# Redesigning a nanobody against a RiboL-PSP-HEPN protein

The target is a RiboL-PSP-HEPN domain-containing protein from the Terrabacteria group.

Target sequence: MSAPLLSLDAENSQRLINQTLAAHREMIDALSLSDSRARRLAAVNVADREQLQRQATLVRFLSITESFCTERLLIEMEKAMAATSHPGAQVMWEDSHDRAIGTWDSLKQTYKSWLGVDPKLWETLLILAKARNAVAHGYGQLTWKQQRDPNKRRTMEGNFRKFGITMDGTRVVLAEKSIDDSADVCHTFIRSLDEALRIRS

Starting nanobody, numbered sequentially along the chain: EVQLVESGGGLVQPGGSLRLSCAASDYTLSTLLVGWYRQAPGKGREFVAAIFLFDTTGYADSVKGRFTISRDNSKNTVYLQMNSLRAEDTAVYYCAAVNFRGGSNTYWGQGTQVTVSS

The two are predicted to dock like this:
Amino acid sequence: MSAPLLSLDAENSQRLINQTLAAHREMIDALSLSDSRARRLAAVNVADREQLQRQATLVRFLSITESFCTERLLIEMEKAMAATSHPGAQVMWEDSHDRAIGTWDSLKQTYKSWLGVDPKLWETLLILAKARNAVAHGYGQLTWKQQRDPNKRRTMEGNFRKFGITMDGTRVVLAEKSIDDSADVCHTFIRSLDEALRIRS
Amino acid sequence: EVQLVESGGGLVQPGGSLRLSCAASDYTLSTLLVGWYRQAPGKGREFVAAIFLFDTTGYADSVKGRFTISRDNSKNTVYLQMNSLRAEDTAVYYCAAVNFRGGSNTYWGQGTQVTVSS
């Protein structure tokens, strides 16, 4: 008997990404239809609203992906703690889990080092997370932390361009390519993590 | 198959100190939950201390303030520093490690004797 292609949690996460992308495209189409020749001054407002829509969509993609990644880690670690005869394991995990799920780097370290699970695209997803941080925490511009080191900033901006993400000064400018590629990365990461967890068990 | 080797046990006077070591040759201990247990004659094995992810530590109430667990990654070794030893600390001390990568197997060392007497 063959295993299912995706777990229920992965299927639900994929569905949420697809629904988010479909809703995004409907909103972008509606904004474009409102941009008639009689509304040239409103065209500036439409571009601003399209950028806000892209920002919201990117944030939502990362939120869905992070929730899947986080909840699967918690489930797997709790199973591992329950299966061991080490009496302090669950207490130690309770004291550790907030740090383990607190950042992408901590999630990656915990999956790789402690569970031996290494899905594809961690570094690619980190690039998108940096763009999301500017959008969510920098009001659409690079945060103070992201601006501090000129060399790291240049590297980050070069990585952004791979997703059609460009810079207007410190302002992060998303394209529809940025949204399409982000959806593809999130889909691929969720599938890769789900498969790695299935093979582990 | 994690093979654990304890060392550092011995005879000590009440109020004295000992440092136990737990080393592994086949696995990196910093990726394992590592703990110390002890068993006095005629008694069950009891938890003493553990070190886990992000160097989070935990202690049995009976040893808090007297014992300190730590890790030296360069030597792939976990230590139990035991201060202010009492007669009731007399036991065989075991190192245990949990490997979560292929399941939740617990591996035990052979134990080291700690005797606290006048």

All structures and effects are computed rather than measured, with each outcome based on scoring a predicted interface.

## F100L

In the starting binder, the first reference, CDR3 residue F100 rests against target A80, M81 and W114, and its backbone hydrogen-bonds to target R200. The leucine design scores below the reference and is dropped. L100 keeps the same partners, but probably fills this hydrophobic site less fully than a ring. The binder's CDR2 also loses contacts with target S96.

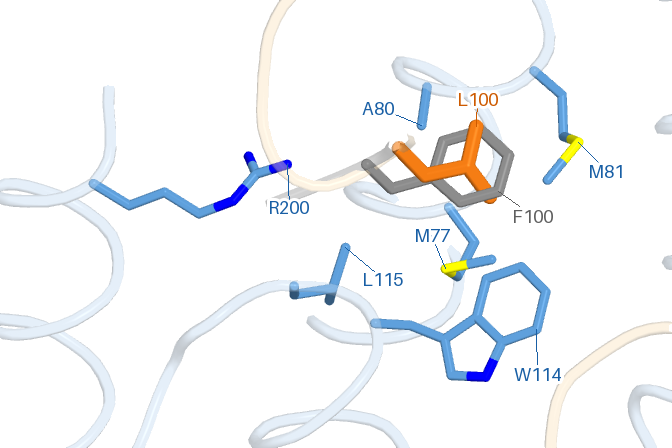
F100L near target A80, M81 and W114, with the old side chain gray, the new one orange and target residues blue. The close-ups each come from a single predicted structure, whose polar contacts are dashed; the text counts only contacts that most of the models share.

## L53M

Binder L53, in CDR2, lies against target W93, S96 and W114. Replacing it with methionine is predicted to strengthen binding, and this design becomes the reference. The partners are unchanged, so the gain may come from a flexible, sulfur-containing chain fitting the two tryptophans better than branched leucine.

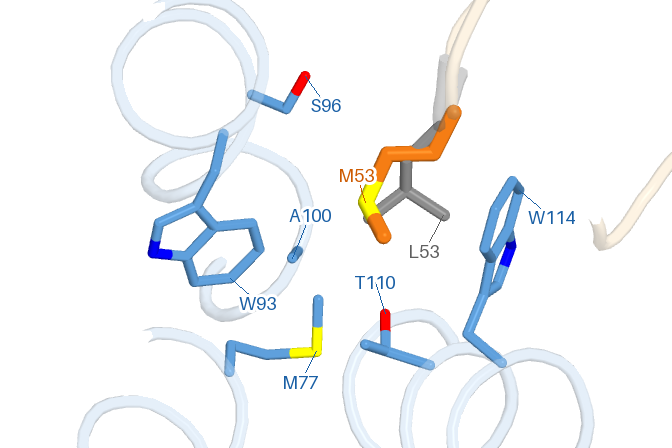
L53M beside target W93, S96 and W114.

## S30M/T31R/F52W

In the binder's CDR1, S30 grazes target W114 and T31 contacts target S113. In CDR2, F52 sits among target M81, M92, W93 and W114. The triple replacement is far inferior by the score and is discarded. No reliable binding pose emerges. Tryptophan might overcrowd the site around binder position 52, but the three effects cannot be separated.

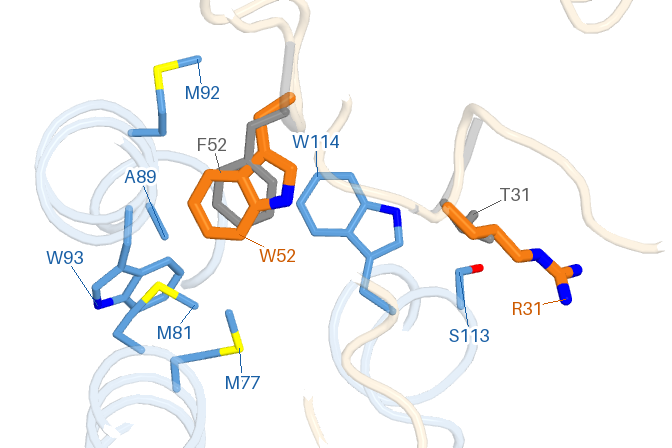
F52W and T31R with target M92, W93, S113 and W114.

## T31Y

Binder T31 has only target S113 as a partner. Tyrosine here is predicted to be beneficial and joins M53 in the reference. Y31 lies across target Q109, S113 and W114 and hydrogen-bonds to Q109. The larger side chain likely helps by covering surface that threonine cannot reach.

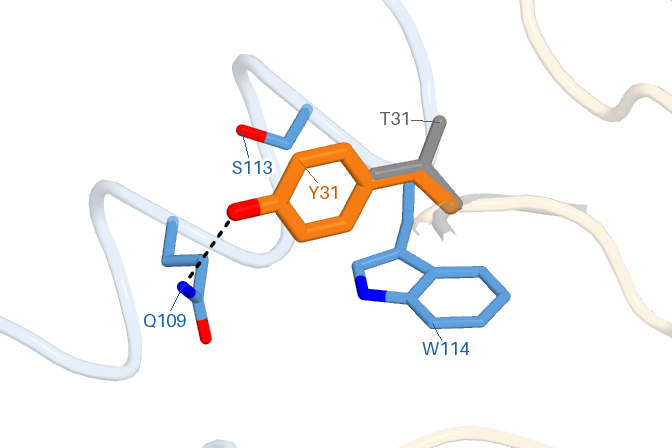
T31Y alongside target Q109, S113 and W114.

## Y31N

Asparagine now replaces the binder ring that spans target Q109, S113 and W114. The design scores below the reference, so Y31 stays. N31 touches only target S113. Although asparagine can form hydrogen bonds, it appears too short to make up for the ring.

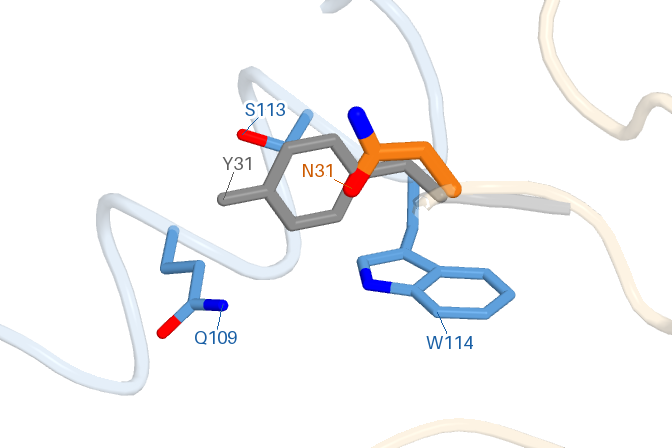
Y31N with target Q109, S113 and W114.

## T57W

Binder T57, in CDR2, makes only glancing contact with target M92. Tryptophan is predicted to be strongly deleterious and is not kept. The model cannot place this binder with confidence, leaving no contacts to explain the result. The bulky ring may disturb the loop, so a lightly engaged position is not necessarily spare room.

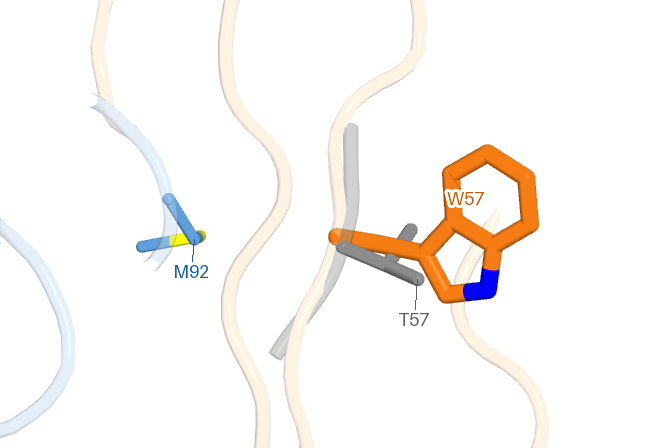
T57W near target M92, with the variant overlaid on the earlier design's pose.

## Y31F

This replacement removes just the hydroxyl from binder Y31, which contacts target Q109, S113 and W114 and hydrogen-bonds to Q109. The change is predicted to be roughly neutral, and the reference keeps tyrosine. F31 loses the hydrogen bond but retains all three partners. Together with the threonine and asparagine results, this suggests that the ring supplies the benefit.

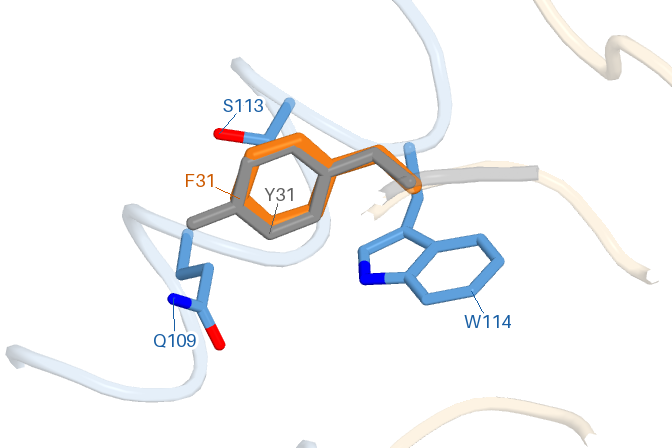
Y31F against target Q109, S113 and W114.

## F54Y/T57W/S104Y

In the binder's CDR2, F54 contacts target S96, R99 and A100, and T57 skims target M92. In CDR3, S104 hydrogen-bonds to the backbone of target A80. The combination scores far below the reference and is set aside. Its pose is uncertain. T57W does similar damage alone, so this design says little about either tyrosine.

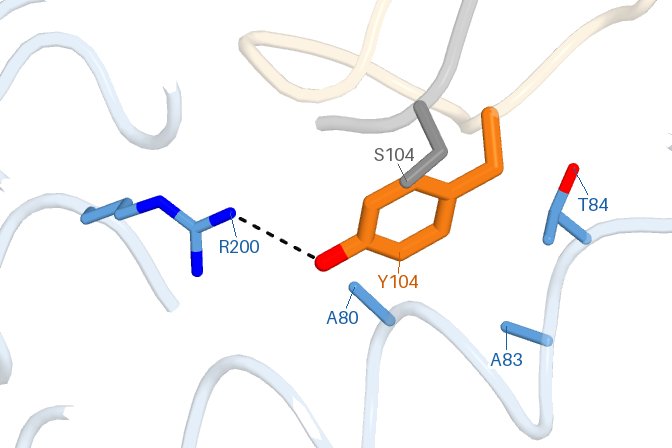
S104Y near target A80, A83 and T84.

## S30Y

Binder S30 sits at the edge of the interface, only brushing target W114. The tyrosine design is inferior by the score, and serine remains. Y30 is just as loosely engaged, so the ring adds no useful packing. The contacts do not explain the decline itself.

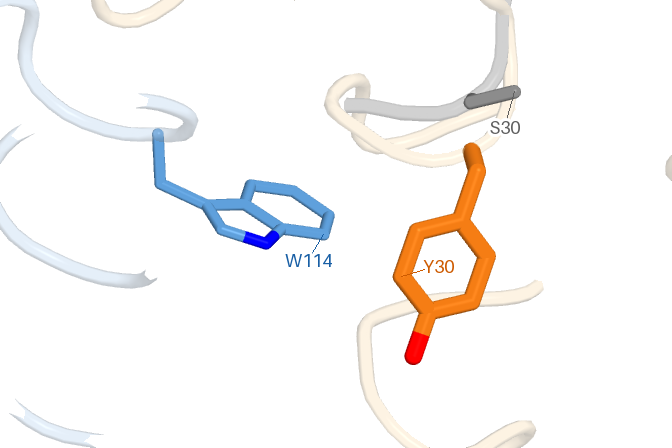
S30Y near target W114.

## R101M

Binder R101, in CDR3, hydrogen-bonds to the backbone of target S113 and rests on target L115 and G116. Methionine is predicted to weaken binding and is not adopted. M101 contacts all three residues, and its backbone hydrogen-bonds to target R200, but the bond to S113 is gone. Added packing apparently cannot replace arginine's hydrogen-bond donors.

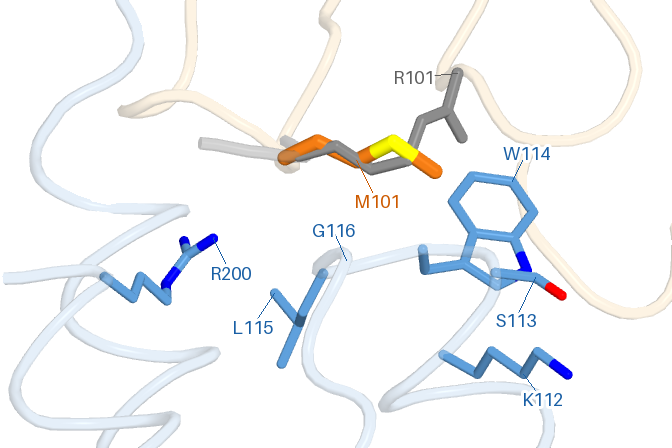
R101M with target S113, L115, G116 and R200.

## F52Y

Binder F52 nestles among target M92, W93 and W114, and tyrosine adds a single hydroxyl to it. By the score, the design is far inferior, so phenylalanine stays. No trustworthy pose is found. The site is plausibly too tight and nonpolar for the extra group, which would also fit the earlier design containing F52W.

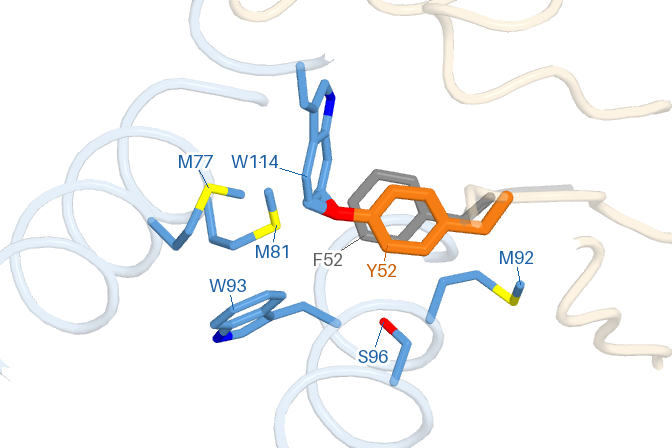
F52Y among target M92, W93 and W114.

## L32D/G35Y/I51Y

All three binder residues make only marginal contact: CDR1 residues L32 and G35 with target W114 and H86, respectively, and CDR2 residue I51 with target M92. This design scores above the reference and takes its place, carrying all three replacements forward.

Y35 settles against H86 and P87 in a target loop and hydrogen-bonds to the P87 backbone. Binder Y37 and T106 also gain hydrogen bonds to H86, while binder L33 and F47 lose contact with it. D32 remains peripheral and Y51 has no consistent partner. Y35 is thus a plausible contributor, though this design cannot apportion the credit.

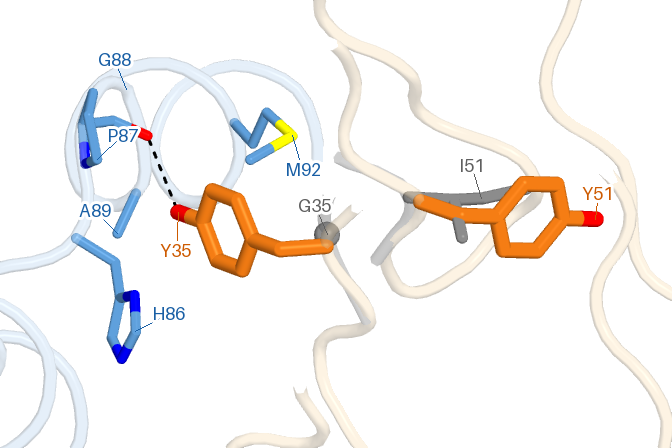
G35Y and I51Y with target H86, P87 and M92.

## Y35A

Alanine removes the binder ring that meets target H86 and P87, leaving D32 and Y51 in place. The replacement is predicted to be deleterious, so Y35 is retained. A35 makes no lasting contact with the target. This supports a contribution from tyrosine, although it does not separate the ring's packing from the hydrogen bond.

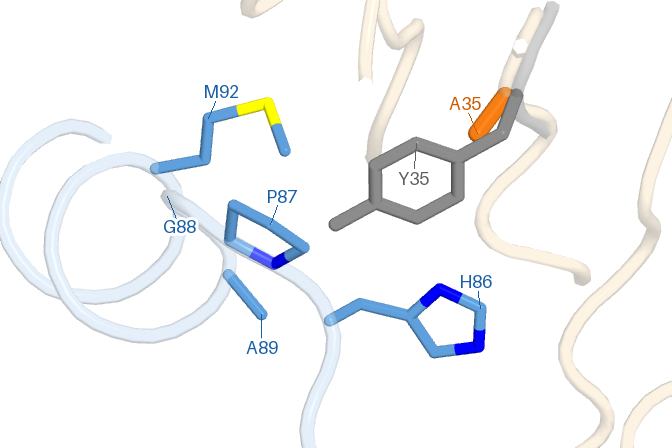
Y35A beside target H86 and P87.

## A50M/F54L/F100L

In the binder's CDR2, A50 touches target M92, while F54 contacts target R99 and A100 and hydrogen-bonds to R99 through its backbone. Binder F100 lies against target A80, M81 and W114. Together, the replacements are predicted to weaken binding greatly, and none is kept.

M50 additionally reaches target G88, but L54 loses A100 and the hydrogen bond, and L100 loses A80 and W114. The binder's CDR1 also sheds contacts. Shrinking two aromatic residues probably loosens the fit, though only F100L has been examined alone.

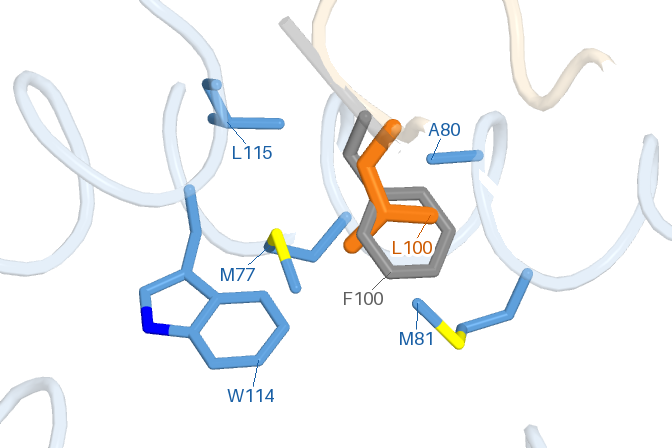
F100L near target A80, M81 and W114.

## F54I/R101S/S104T

Binder F54 engages target R99 and A100, while binder R101 and S104 hydrogen-bond to the backbones of target S113 and A80, respectively. The design scores far below the reference, which stays unchanged. I54 only grazes target R99, and T104 makes faint contact with target A80 and T84. S101 trades arginine's contacts for a backbone-to-backbone hydrogen bond with target W114. Any of these losses could contribute.

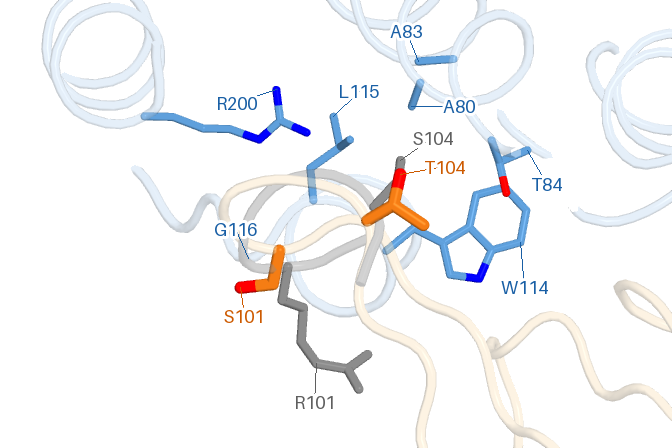
R101S and S104T with target A80, T84 and W114.

## R101L

Leucine replaces the binder arginine that bonds to the target's S113 backbone and covers L115 and G116. The predicted effect is strongly deleterious, and R101 stays. L101 touches only target L115. Like methionine, leucine has no side-chain donor, and its shorter reach may explain the larger drop.

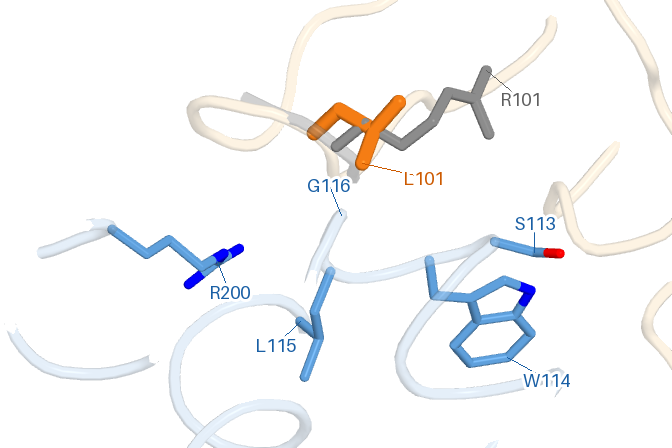
R101L with target S113, L115 and G116.

## The resulting design

The best design carries T31Y/L32D/G35Y/I51Y/L53M. It is far superior to the start by the score, and its interface is predicted with confidence.

Final sequence: EVQLVESGGGLVQPGGSLRLSCAASDYTLSYDLVYWYRQAPGKGREFVAAYFMFDTTGYADSVKGRFTISRDNSKNTVYLQMNSLRAEDTAVYYCAAVNFRGGSNTYWGQGTQVTVSS

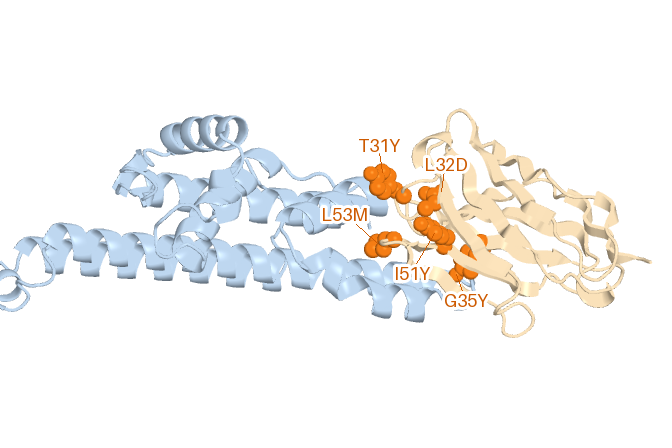
The final complex, with the target pale blue, the binder pale orange and side chains that differ from the start as orange spheres.

## What this target wants from a binder

The predictions favor hydrophobic side chains fitted closely to the target's helices around M81, M92, W93 and W114. In the binder, that means phenylalanine at 52 and 100 and methionine at 53. Position 31 benefits from an aromatic ring across target Q109, S113 and W114, with tyrosine and phenylalanine about equal.

Around this core, the predictions favor tyrosine at binder position 35, which joins framework Y37 against the target's H86–P87 loop. They also favor arginine at 101, probably because it is long enough to donate a hydrogen bond to the target's S113 backbone. Binder F54 and S104 are reasonable to keep, though neither is replaced alone, and any benefit from D32 or Y51 remains unresolved.

The predictions argue most strongly against tyrosine at binder position 52, tryptophan at 57 and leucine at 101. They also disfavor tyrosine at 30, asparagine at 31, alanine at 35, leucine at 100 and methionine at 101. Added bulk appears to help where it finds target surface to rest on, and is risky where the fit is already close.